# Reading an antibody interface on a minor tail protein

The surface this antibody covers is a patch of strands and adjoining loops on a minor tail protein from Actinomycetes. It is rich in threonine, serine and alanine, with tyrosines and arginines among them.

Target sequence: MPSRSGGQEWVQTGPLTFSHTLTGANNVYEKVSEVPALTIPFPGVWEISYHARTATYPTANTALWVTTALFKNGGLIPGSEALSGLLTSNVPGTQNTIGQTVTDTFAAGDAVTLHAFRIGQAGTAAVYSNSDGRTTVTAHWVSPT

Starting antibody Fv: VH: QVQLQESGPGLVKPSETLSLTCTVSGFSLASFAVHWVRQAPGKGLEWLGVINGSDNTEYNTPFTSRLTISVDTSKNQFSLKLSSVTAADTAVYYCARDNVGYFDHWGQGTLVTVSS VL: EIVLTQSPDFQSVTPKEKVTITCRASQSVQDDLHWYQQKPDQSPKLLIKHASILESGIPSRFSGSGSGTDFTLTINSLEAEDAATYYCQQLKSLPATFGQGTKLEIK

Predicted complex (target, then binder):
């Protein structure tokens, strides 16, 4: 069960420690499976915020991007995409924290999951977190409709 | 199931070219980079260079004039050539897979001795 | 070039002791500091990545901490199989560099 604080109107993923290497094709989202799904506890309009630490290590003379997004029950939530990247001549890689805040209508039991893809197939890319919460998804209830 | 394995001749004469192959399996060459690291007997680890799946290379400064690293993606193989070797190049040579800055899998290493 | 300096170079330790090995970077590597164990006649084995993330399959008695320039590898309740040489490594900046190594022996 993800970590929760407060009442039913606010849910959040707990502190996470993981490194999820991105190995998929360009522009093809994969689930960041180490981030547990946030289950929406009751219906209404919810504000979903997330931040994710990305790592992009193209090595040299290439470019590499990572895009993150939220999905509701396996479908992309519009406006949730965030992008980081590195174009380098002699820097092996970098890390960025990226994220978005979106508002959408949910039913009780809807699952919110974090997904990412890479663009560029030279070098390595990942989404990661450590005990300071570098990757976190939070849902906050706004209104009944 | 990720595997890397170094191979090549164990003995090389001074002034000749040391040539090694790293055969890989269990991962996409496009999504990872491979590094070469060596270790002289009784000594620490020394980074030689890196190649990614787009054939981009970086070499450690002392080796830039002597070292060539290449990849053959059709064979899942990485190659290292070090020219004009001396006894100081005697070492165990490793290939290792890079995952965002750390080496998560290493080959078993192959000893290369430079001797007359 | 970022120089990594480990301390101590060598330590003789008793089983069940807590062991601490340090790595100091000549300039900040943020959390891009990784730890390896190397037993005699074996290749290095990743223990800790990004300063504090334990690699899958590594016993929980190993832990890492630190950021910036000062890093620590800790072994809680040392076991006999932990006799090995330990290295820190960075690739925040090229070239990749390793510490000089810390050799642990069991009394």
């Amino acid at each position: 069960m993800p970590s929760r604080s407060g009442g039913q109107e606010w849910v959040q993923t707990g502190p996470l420690t993981f490194s999820h290497t991105l190995t998929g094709a360009n522009n093809v989202y994969e689930k960041v499976s180490e981030v547990p799904a946030l289950t929406i506890p009751f219906p209404g309009v919810w504000e979903i915020s997330y931040h994710a630490r990305t790592a992009t290590y193209p090595t040299a003379n290439t470019a590499l991007w990572v895009t993150t997004a939220l999905f509701k029950n396996g479908g992309l939530i519009p406006g949730s995409e965030a992008l980081s990247g590195l174009l380098t001549s002699n820097v092996p890689g970098t890390q960025n924290t990226i994220g978005q805040t979106v508002t959408d209508t949910f039913a009780a039991g809807d699952a919110v999951t974090l997904h990412a893809f890479r663009i560029g197939q030279a070098g390595t890319a990942a989404v990661y977190s450590n005990s300071d919460g570098r990757t976190t998804v939070t849902a906050h209830w706004v209104s009944p409709t | 199931q990720v595997q890397l394995q170094e191979s090549g001749p164990g003995l090389v004469k001074p002034s000749e070219t040391l040539s090694l192959t790293c055969t890989v399996s269990g991962f996409s060459l496009a999504s990872f980079a491979v590094h070469w690291v060596r270790q002289a007997p009784g000594k620490g680890l020394e980074w030689l260079g890196v190649i990614n799946g787009s054939d981009n290379t970086e070499y450690n400064t002392p080796f830039t004039s002597r070292l060539t690293i290449s990849v053959d993606t059709s064979k899942n193989q990485f190659s290292l050539k070090l020219s004009s070797v001396t006894a100081a190049d005697t070492a165990v040579y490793y290939c290792a897979r890079d995952n965002v800055g750390y080496f998560d899998h290493w080959g078993q290493g192959t000893l290369v001795t430079v001797s007359s | 070039e970022i120089v990594l300096t480990q301390s101590p170079d060598f330590q003789s330790v008793t089983p069940k002791e807590k062991v601490t090995i340090t790595c100091r970077a000549s300039q900040s590597v943020q959390d891009d500091l990784h730890w390896y164990q190397q037993k005699p006649d074996q290749s290095p084995k990743l223990l800790i990545k990004h300063a504090s993330i334990l690699e899958s399959g590594i016993p929980s008695r190993f832990s890492g901490s630190g950021s910036g320039t000062d890093f620590t590898l800790t072994i809680n309740s040392l076991e006999a199989e932990d006799a090995a040489t330990y290295y820190c490594q960075q690739l925040k900046s090229l070239p990749a560099t390793f510490g000089q190594g810390t050799k642990l022996e069991i009394k």

All structures and outcomes here come from computation, and none has been measured. Binder residues carry H: or L: for the heavy or light chain, and target residues have no prefix. Numbering runs sequentially along each chain. Each variant is compared with the baseline, the best design so far.

## L:Leu94Tyr

What does L:Leu94Tyr do to binding? It greatly strengthens predicted binding. The starting design has no reliable placement on the target, whereas this variant docks with its CDR-L3 tyrosine against Asn90, Val91 and Pro92, hydrogen bonding to the backbone of Thr59. A ring with a polar tip seems suited to bridging these two target loops. This variant becomes the baseline.

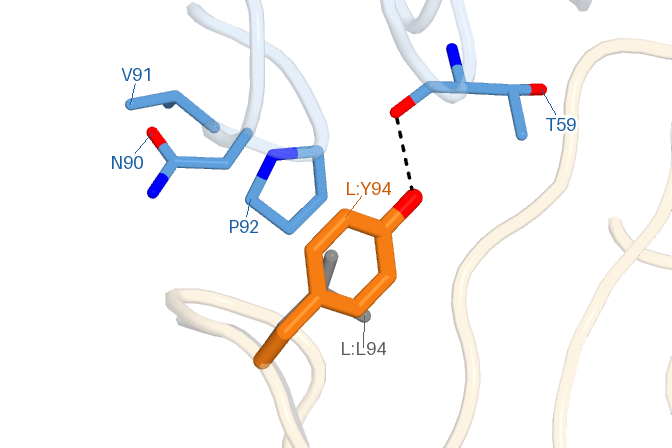
L:Leu94Tyr, with the old side chain in gray, the new one in orange, and target residues Thr59, Asn90, Val91 and Pro92 in blue. Throughout, dashed lines are the polar contacts of just the one model drawn; the text follows the consensus of the predictions, so the two can differ.

## L:Ser93Met + L:Tyr94Asn

Does L:Ser93Met + L:Tyr94Asn favour or disfavour binding? The prediction strongly disfavours it, and the baseline stays. L:Ser93 only grazes Pro92, while L:Tyr94 links two loops. With both replaced, the antibody cannot be placed with confidence. Losing the ring is a likely cause, though the methionine may contribute.

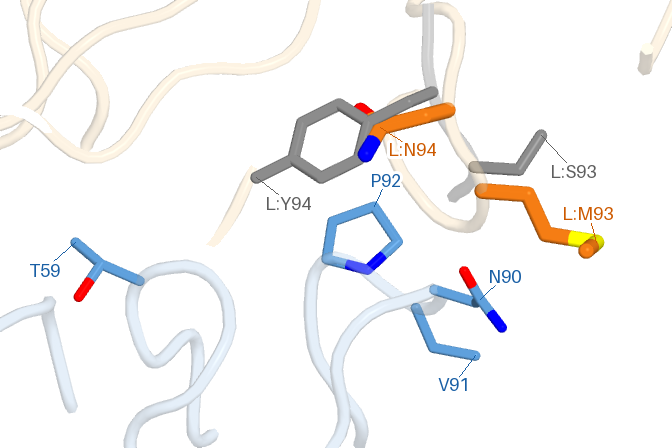
L:Ser93Met + L:Tyr94Asn beside target Thr59, Asn90, Val91 and Pro92.

## H:Tyr102Trp

What does H:Tyr102Trp do to the strength of the complex? It weakens the modelled complex sharply and is dropped. The CDR-H3 tyrosine merely brushes Ser19 and Thr21, yet tryptophan leaves no dependable binding arrangement. Such faint contacts do not explain the loss; perhaps the larger ring disturbs the antibody's own packing.

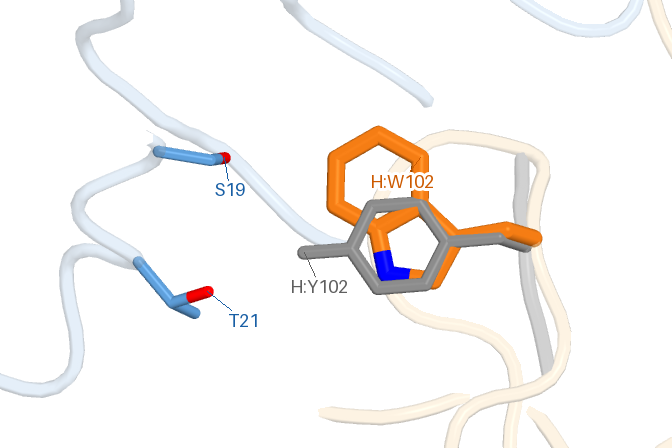
H:Tyr102Trp near target Ser19 and Thr21.

## H:Asn99Ser

With H:Asn99Ser, is binding tightened or loosened? It is much loosened in the prediction, so asparagine stays. This CDR-H3 residue both packs against Thr21 and hydrogen bonds to it. Serine keeps the bond but loses the packing. New backbone bonds to Thr124 form from H:Ser99 and H:Ser31, while those from H:Val100 to Thr124 and H:Ala30 to Arg118 disappear. The shorter side chain appears to reseat the heavy-chain loops less favourably.

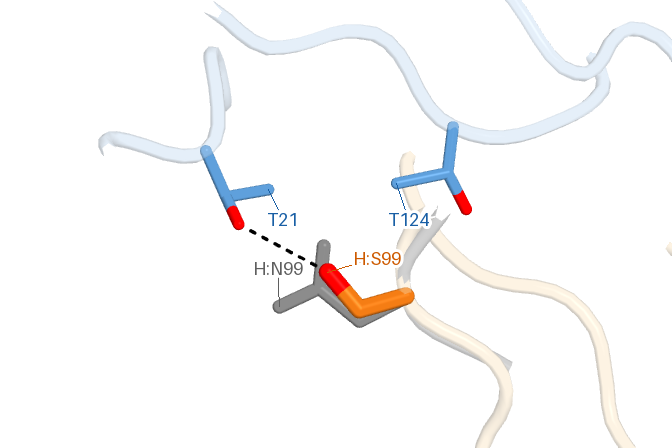
H:Asn99Ser with target Thr21 and Thr124.

## H:Phe32Met + L:Ser52Lys

How does H:Phe32Met + L:Ser52Lys alter recognition of the target? Predicted recognition becomes far worse, and neither swap is kept. In CDR-H1, H:Phe32 rests on Thr21 and Thr23 and shares a backbone hydrogen bond with Gly123. In CDR-L2, L:Ser52 just reaches Asn130. The variant finds no convincing fit, which could reflect the missing ring, the added positive charge or both.

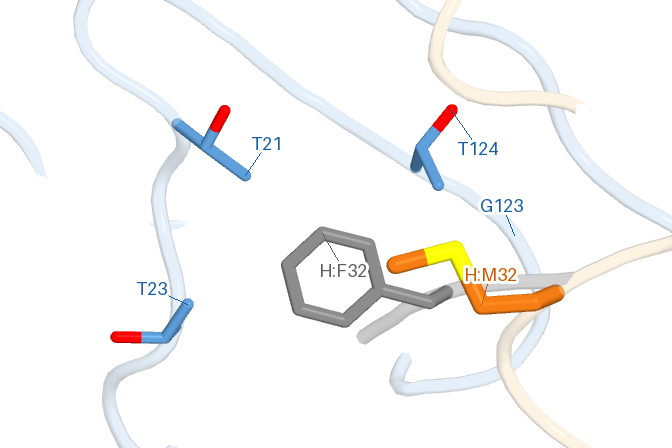
H:Phe32Met among target Thr21, Thr23, Gly123 and Thr124.

## L:His50Asn

Does the L:His50Asn variant bind more tightly than the baseline? No, it is predicted to bind far less tightly, so histidine remains. This CDR-L2 residue has only a glancing contact with Gln95, but with asparagine the docking becomes uncertain. That contact alone cannot account for so large an effect.

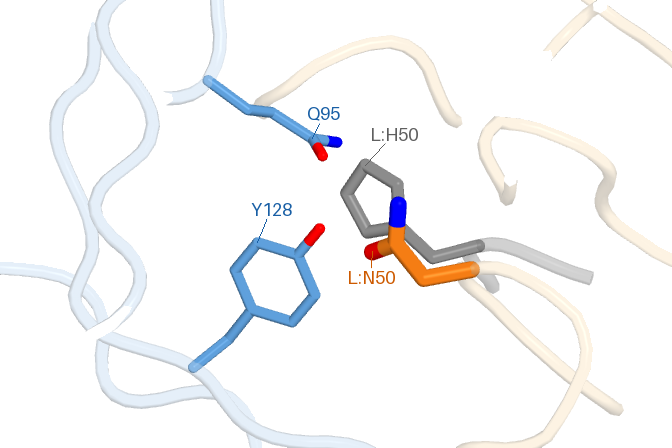
L:His50Asn near target Gln95 and Tyr128.

## H:Glu58Lys

What does H:Glu58Lys do to binding? It strengthens computed binding and is carried forward. The CDR-H2 glutamate hardly engages Ala60, Ser89 or Asn90, whereas lysine hydrogen bonds to Asn90. Packing also appears between H:Ala30 and Gln121, L:Ile53 and Tyr128, and L:Tyr94 and Thr59. A long hydrogen-bond donor may reach this loop more easily and help the wider interface settle.

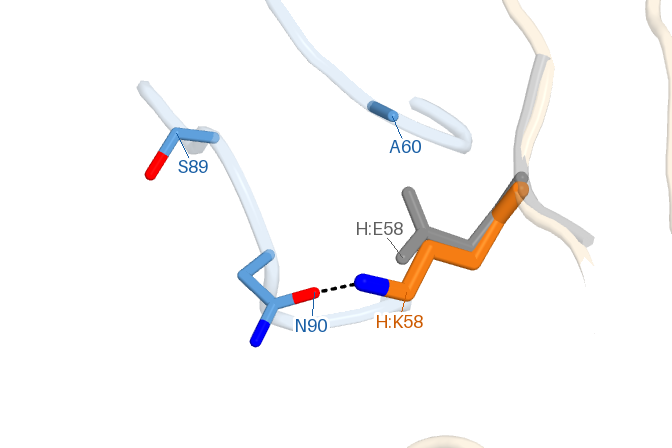
H:Glu58Lys with target Ala60, Ser89 and Asn90.

## H:Asn52Ser

Does H:Asn52Ser favour or disfavour binding? It heavily disfavours binding in the model and is set aside. The CDR-H2 asparagine hydrogen bonds to Thr59 and the backbone of Pro58, and lies against Ala122. Serine only packs against Thr59, probably being too short to make the same bonds. H:Ala30 and H:Ser31 also lose contacts, and a new salt bridge from L:Asp31 to Arg53 does not compensate.

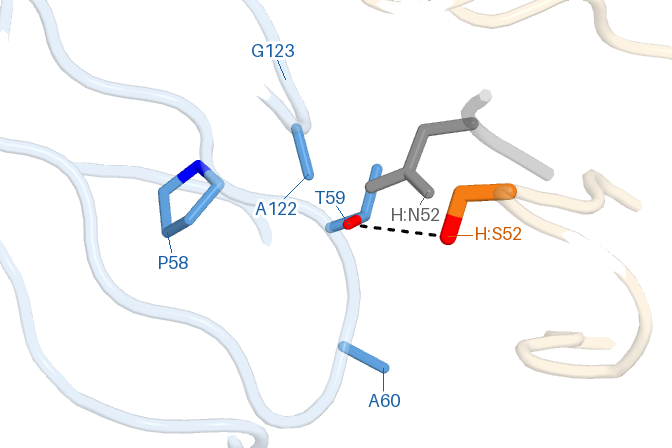
H:Asn52Ser beside target Pro58, Thr59, Ala60, Ala122 and Gly123.

## H:Ser31Arg

What does H:Ser31Arg do to the strength of the complex? Nothing notable is predicted, so the baseline stands. The CDR-H1 serine sits against Thr23. Arginine bonds to the backbones of Thr23, Gly24 and Gly123, but also lies against the like-charged Arg118, which loses its bond to H:Ala30. Repulsion and lost contacts plausibly cancel the gains.

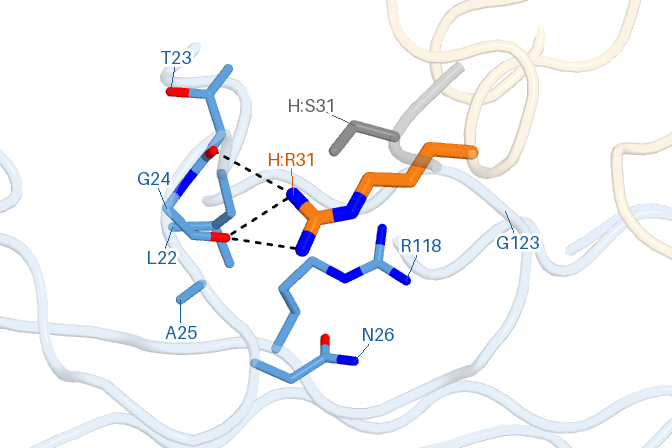
H:Ser31Arg among target Thr23, Gly24, Arg118 and Gly123.

## L:Lys49Tyr

With L:Lys49Tyr, is binding tightened or loosened? It is loosened, going by the prediction, and lysine stays. This framework position moves from skimming Ser19 to packing against it, while H:Asn52 gains packing with Thr59 and L:Ser52 bonds to Asn130. These gains leave the decline unexplained: more contact need not mean a better design.

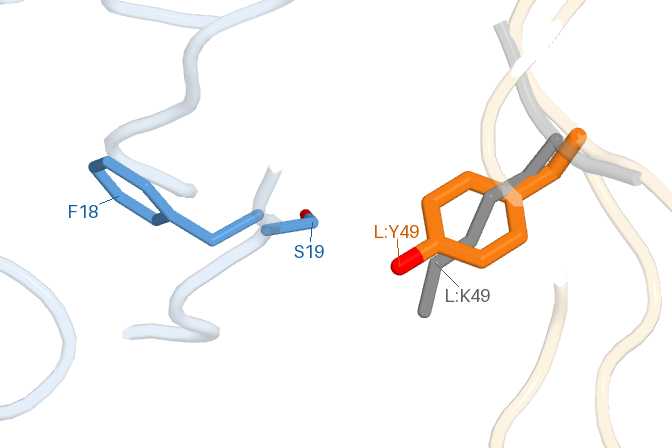
L:Lys49Tyr next to target Phe18 and Ser19.

## H:Asp98Lys + L:Tyr94Thr

How does H:Asp98Lys + L:Tyr94Thr alter recognition? Modelled recognition worsens greatly, and the pair is discarded. No trustworthy complex emerges. Threonine probably cannot span the gap from Thr59 to Asn90 and Pro92 as tyrosine does. H:Asp98 scarcely meets Thr124, but reversing its charge could unsettle CDR-H3, so neither swap can take the blame alone.

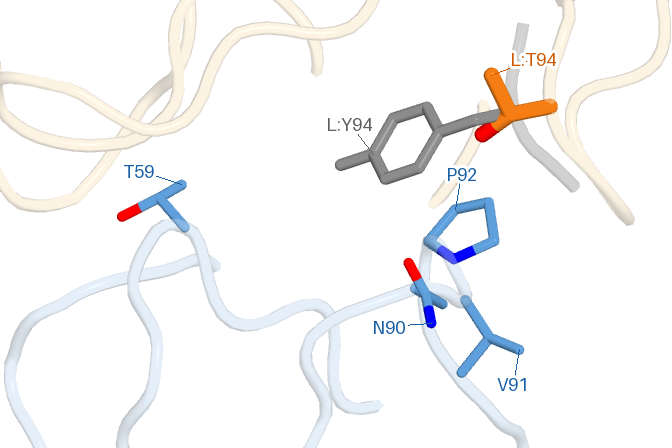
L:Tyr94Thr with target Thr59, Asn90, Val91 and Pro92.

## H:Phe32Leu

Does the H:Phe32Leu variant bind more tightly than the baseline? No, its expected binding is far weaker, and phenylalanine is retained. The ring covers Thr21, Thr23 and Thr124, whereas leucine only grazes Gly123. Packing by H:Ser31, L:Ile53 and L:Tyr94 also suffers. Since leucine is hydrophobic too, this threonine cluster seems to call for a broad, flat side chain.

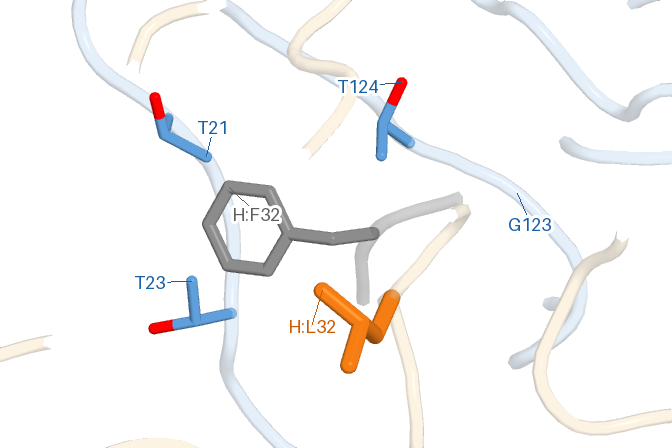
H:Phe32Leu among target Thr21, Thr23, Gly123 and Thr124.

## H:Thr57Leu + L:Ser93Val

What does H:Thr57Leu + L:Ser93Val do to binding? It weakens predicted binding, leaving the baseline unchanged. Leucine gives up threonine's faint contact with Ala60, and valine engages Pro92 as little as serine does. Elsewhere, gains such as a salt bridge from L:Asp31 to Arg53 come with losses at H:Ala30 and H:Ser31. Neither hydrophobic side chain seems to find target surface to bury, though their effects cannot be separated.

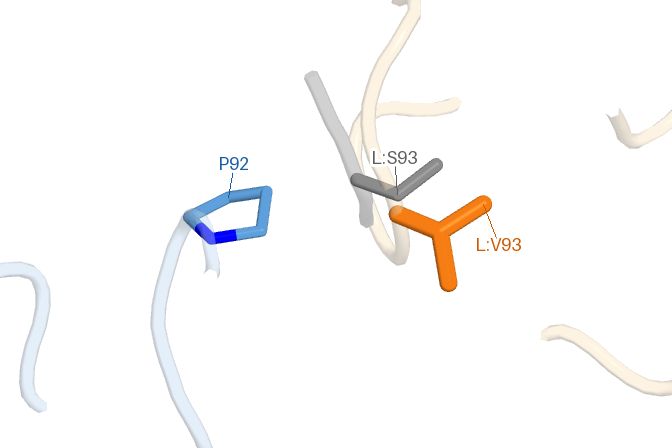
L:Ser93Val beside target Pro92.

## H:Gly101Trp

Does H:Gly101Trp favour or disfavour binding? It is computed to disfavour binding strongly, so glycine stays. This CDR-H3 residue lies just within reach of Tyr57, and tryptophan leaves the antibody without a well-defined position. There may be no room for the ring, or the loop may need glycine's backbone freedom.

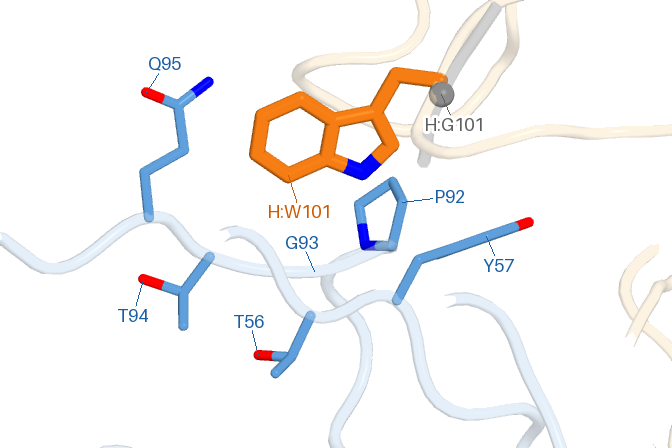
H:Gly101Trp near target Tyr57, Pro92 and Gln95.

## H:Ser54Lys + L:Ser52Asp

What does H:Ser54Lys + L:Ser52Asp do to the strength of the complex? It strengthens the predicted complex, and both swaps join the baseline. Each serine makes only marginal contact. Now the CDR-H2 lysine packs against Ala122, and the CDR-L2 aspartate hydrogen bonds to Asn130 and Ser131. L:Asp31 gains a salt bridge to Arg53, although it and L:Asp32 lose bonds to Gln95. Longer reach may help at both sites, but neither swap is tested alone.

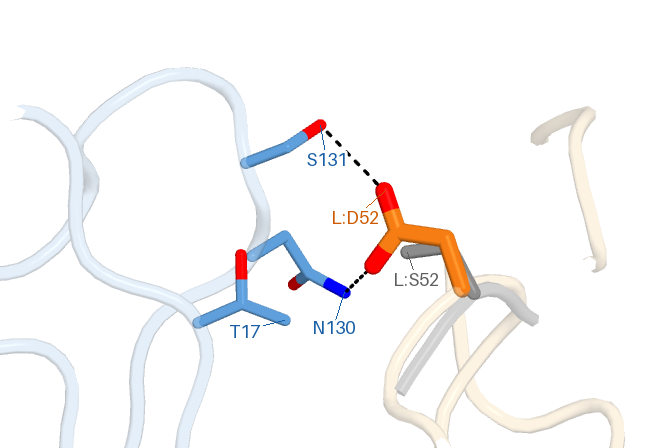
L:Ser52Asp with target Thr17, Asn130 and Ser131.

## L:Tyr94Phe

With L:Tyr94Phe, is binding tightened or loosened? It is loosened in the model, so tyrosine is kept. Phenylalanine nestles against Thr59, Asn90, Val91 and Pro92 but lacks the hydrogen bond to the Thr59 backbone. H:Asn52 loses its bond to Thr59 as well. The ring apparently does much of the work here, with the hydroxyl adding a polar anchor.

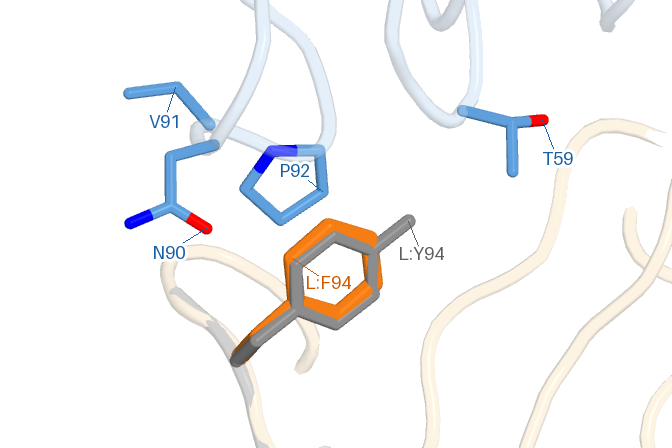
L:Tyr94Phe beside target Thr59, Asn90, Val91 and Pro92.

## L:Leu94Tyr + H:Glu58Lys + H:Ser54Lys + L:Ser52Asp

The best design of the series combines these swaps. It is predicted to bind far better than the start, with a confidently modelled interface.

Final sequence: VH: QVQLQESGPGLVKPSETLSLTCTVSGFSLASFAVHWVRQAPGKGLEWLGVINGKDNTKYNTPFTSRLTISVDTSKNQFSLKLSSVTAADTAVYYCARDNVGYFDHWGQGTLVTVSS VL: EIVLTQSPDFQSVTPKEKVTITCRASQSVQDDLHWYQQKPDQSPKLLIKHADILESGIPSRFSGSGSGTDFTLTINSLEAEDAATYYCQQLKSYPATFGQGTKLEIK

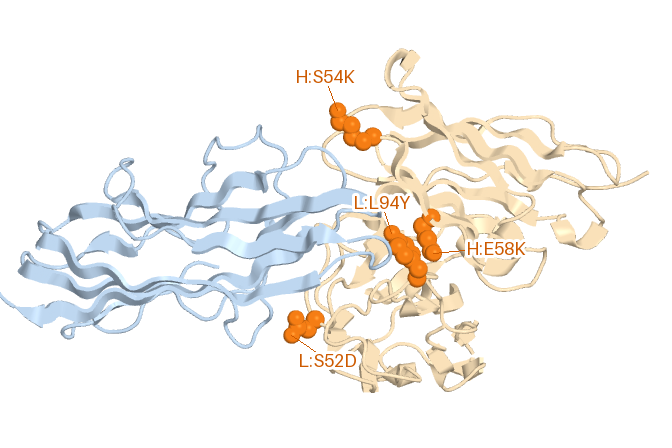
The whole final complex, with the target in pale blue, the binder in pale orange and side chains that differ from the start as orange spheres.

## What this target wants from a binder

The predictions favour two aromatic anchors: L:Tyr94, which links the Thr59 backbone to Asn90 and Pro92, and H:Phe32, which covers Thr21, Thr23 and Thr124. They also favour amides that both pack and hydrogen bond, H:Asn52 at Pro58 and Thr59 and H:Asn99 at Thr21.

Around these, the preferred design has a long donor, H:Lys58, facing Asn90. H:Lys54 against Ala122 and L:Asp52 at Asn130 and Ser131 are supported only as a pair. L:His50, which lies against Tyr128 in the final model, is worth keeping. That model also seats hydrophobic H:Val100 on Ala55, Tyr57 and Thr124 to Ala126, and pairs acidic L:Asp31 with Arg53 and Arg134, though no variant tests either position.

The predictions argue against removing the anchor rings, shortening the two asparagines to serine, or putting tryptophan in place of H:Gly101 or H:Tyr102. They also disfavour L:Lys49Tyr and the hydrophobic pair H:Thr57Leu + L:Ser93Val, and show no net benefit from an arginine beside Arg118. A residue that hardly contacts this target is not necessarily free to change.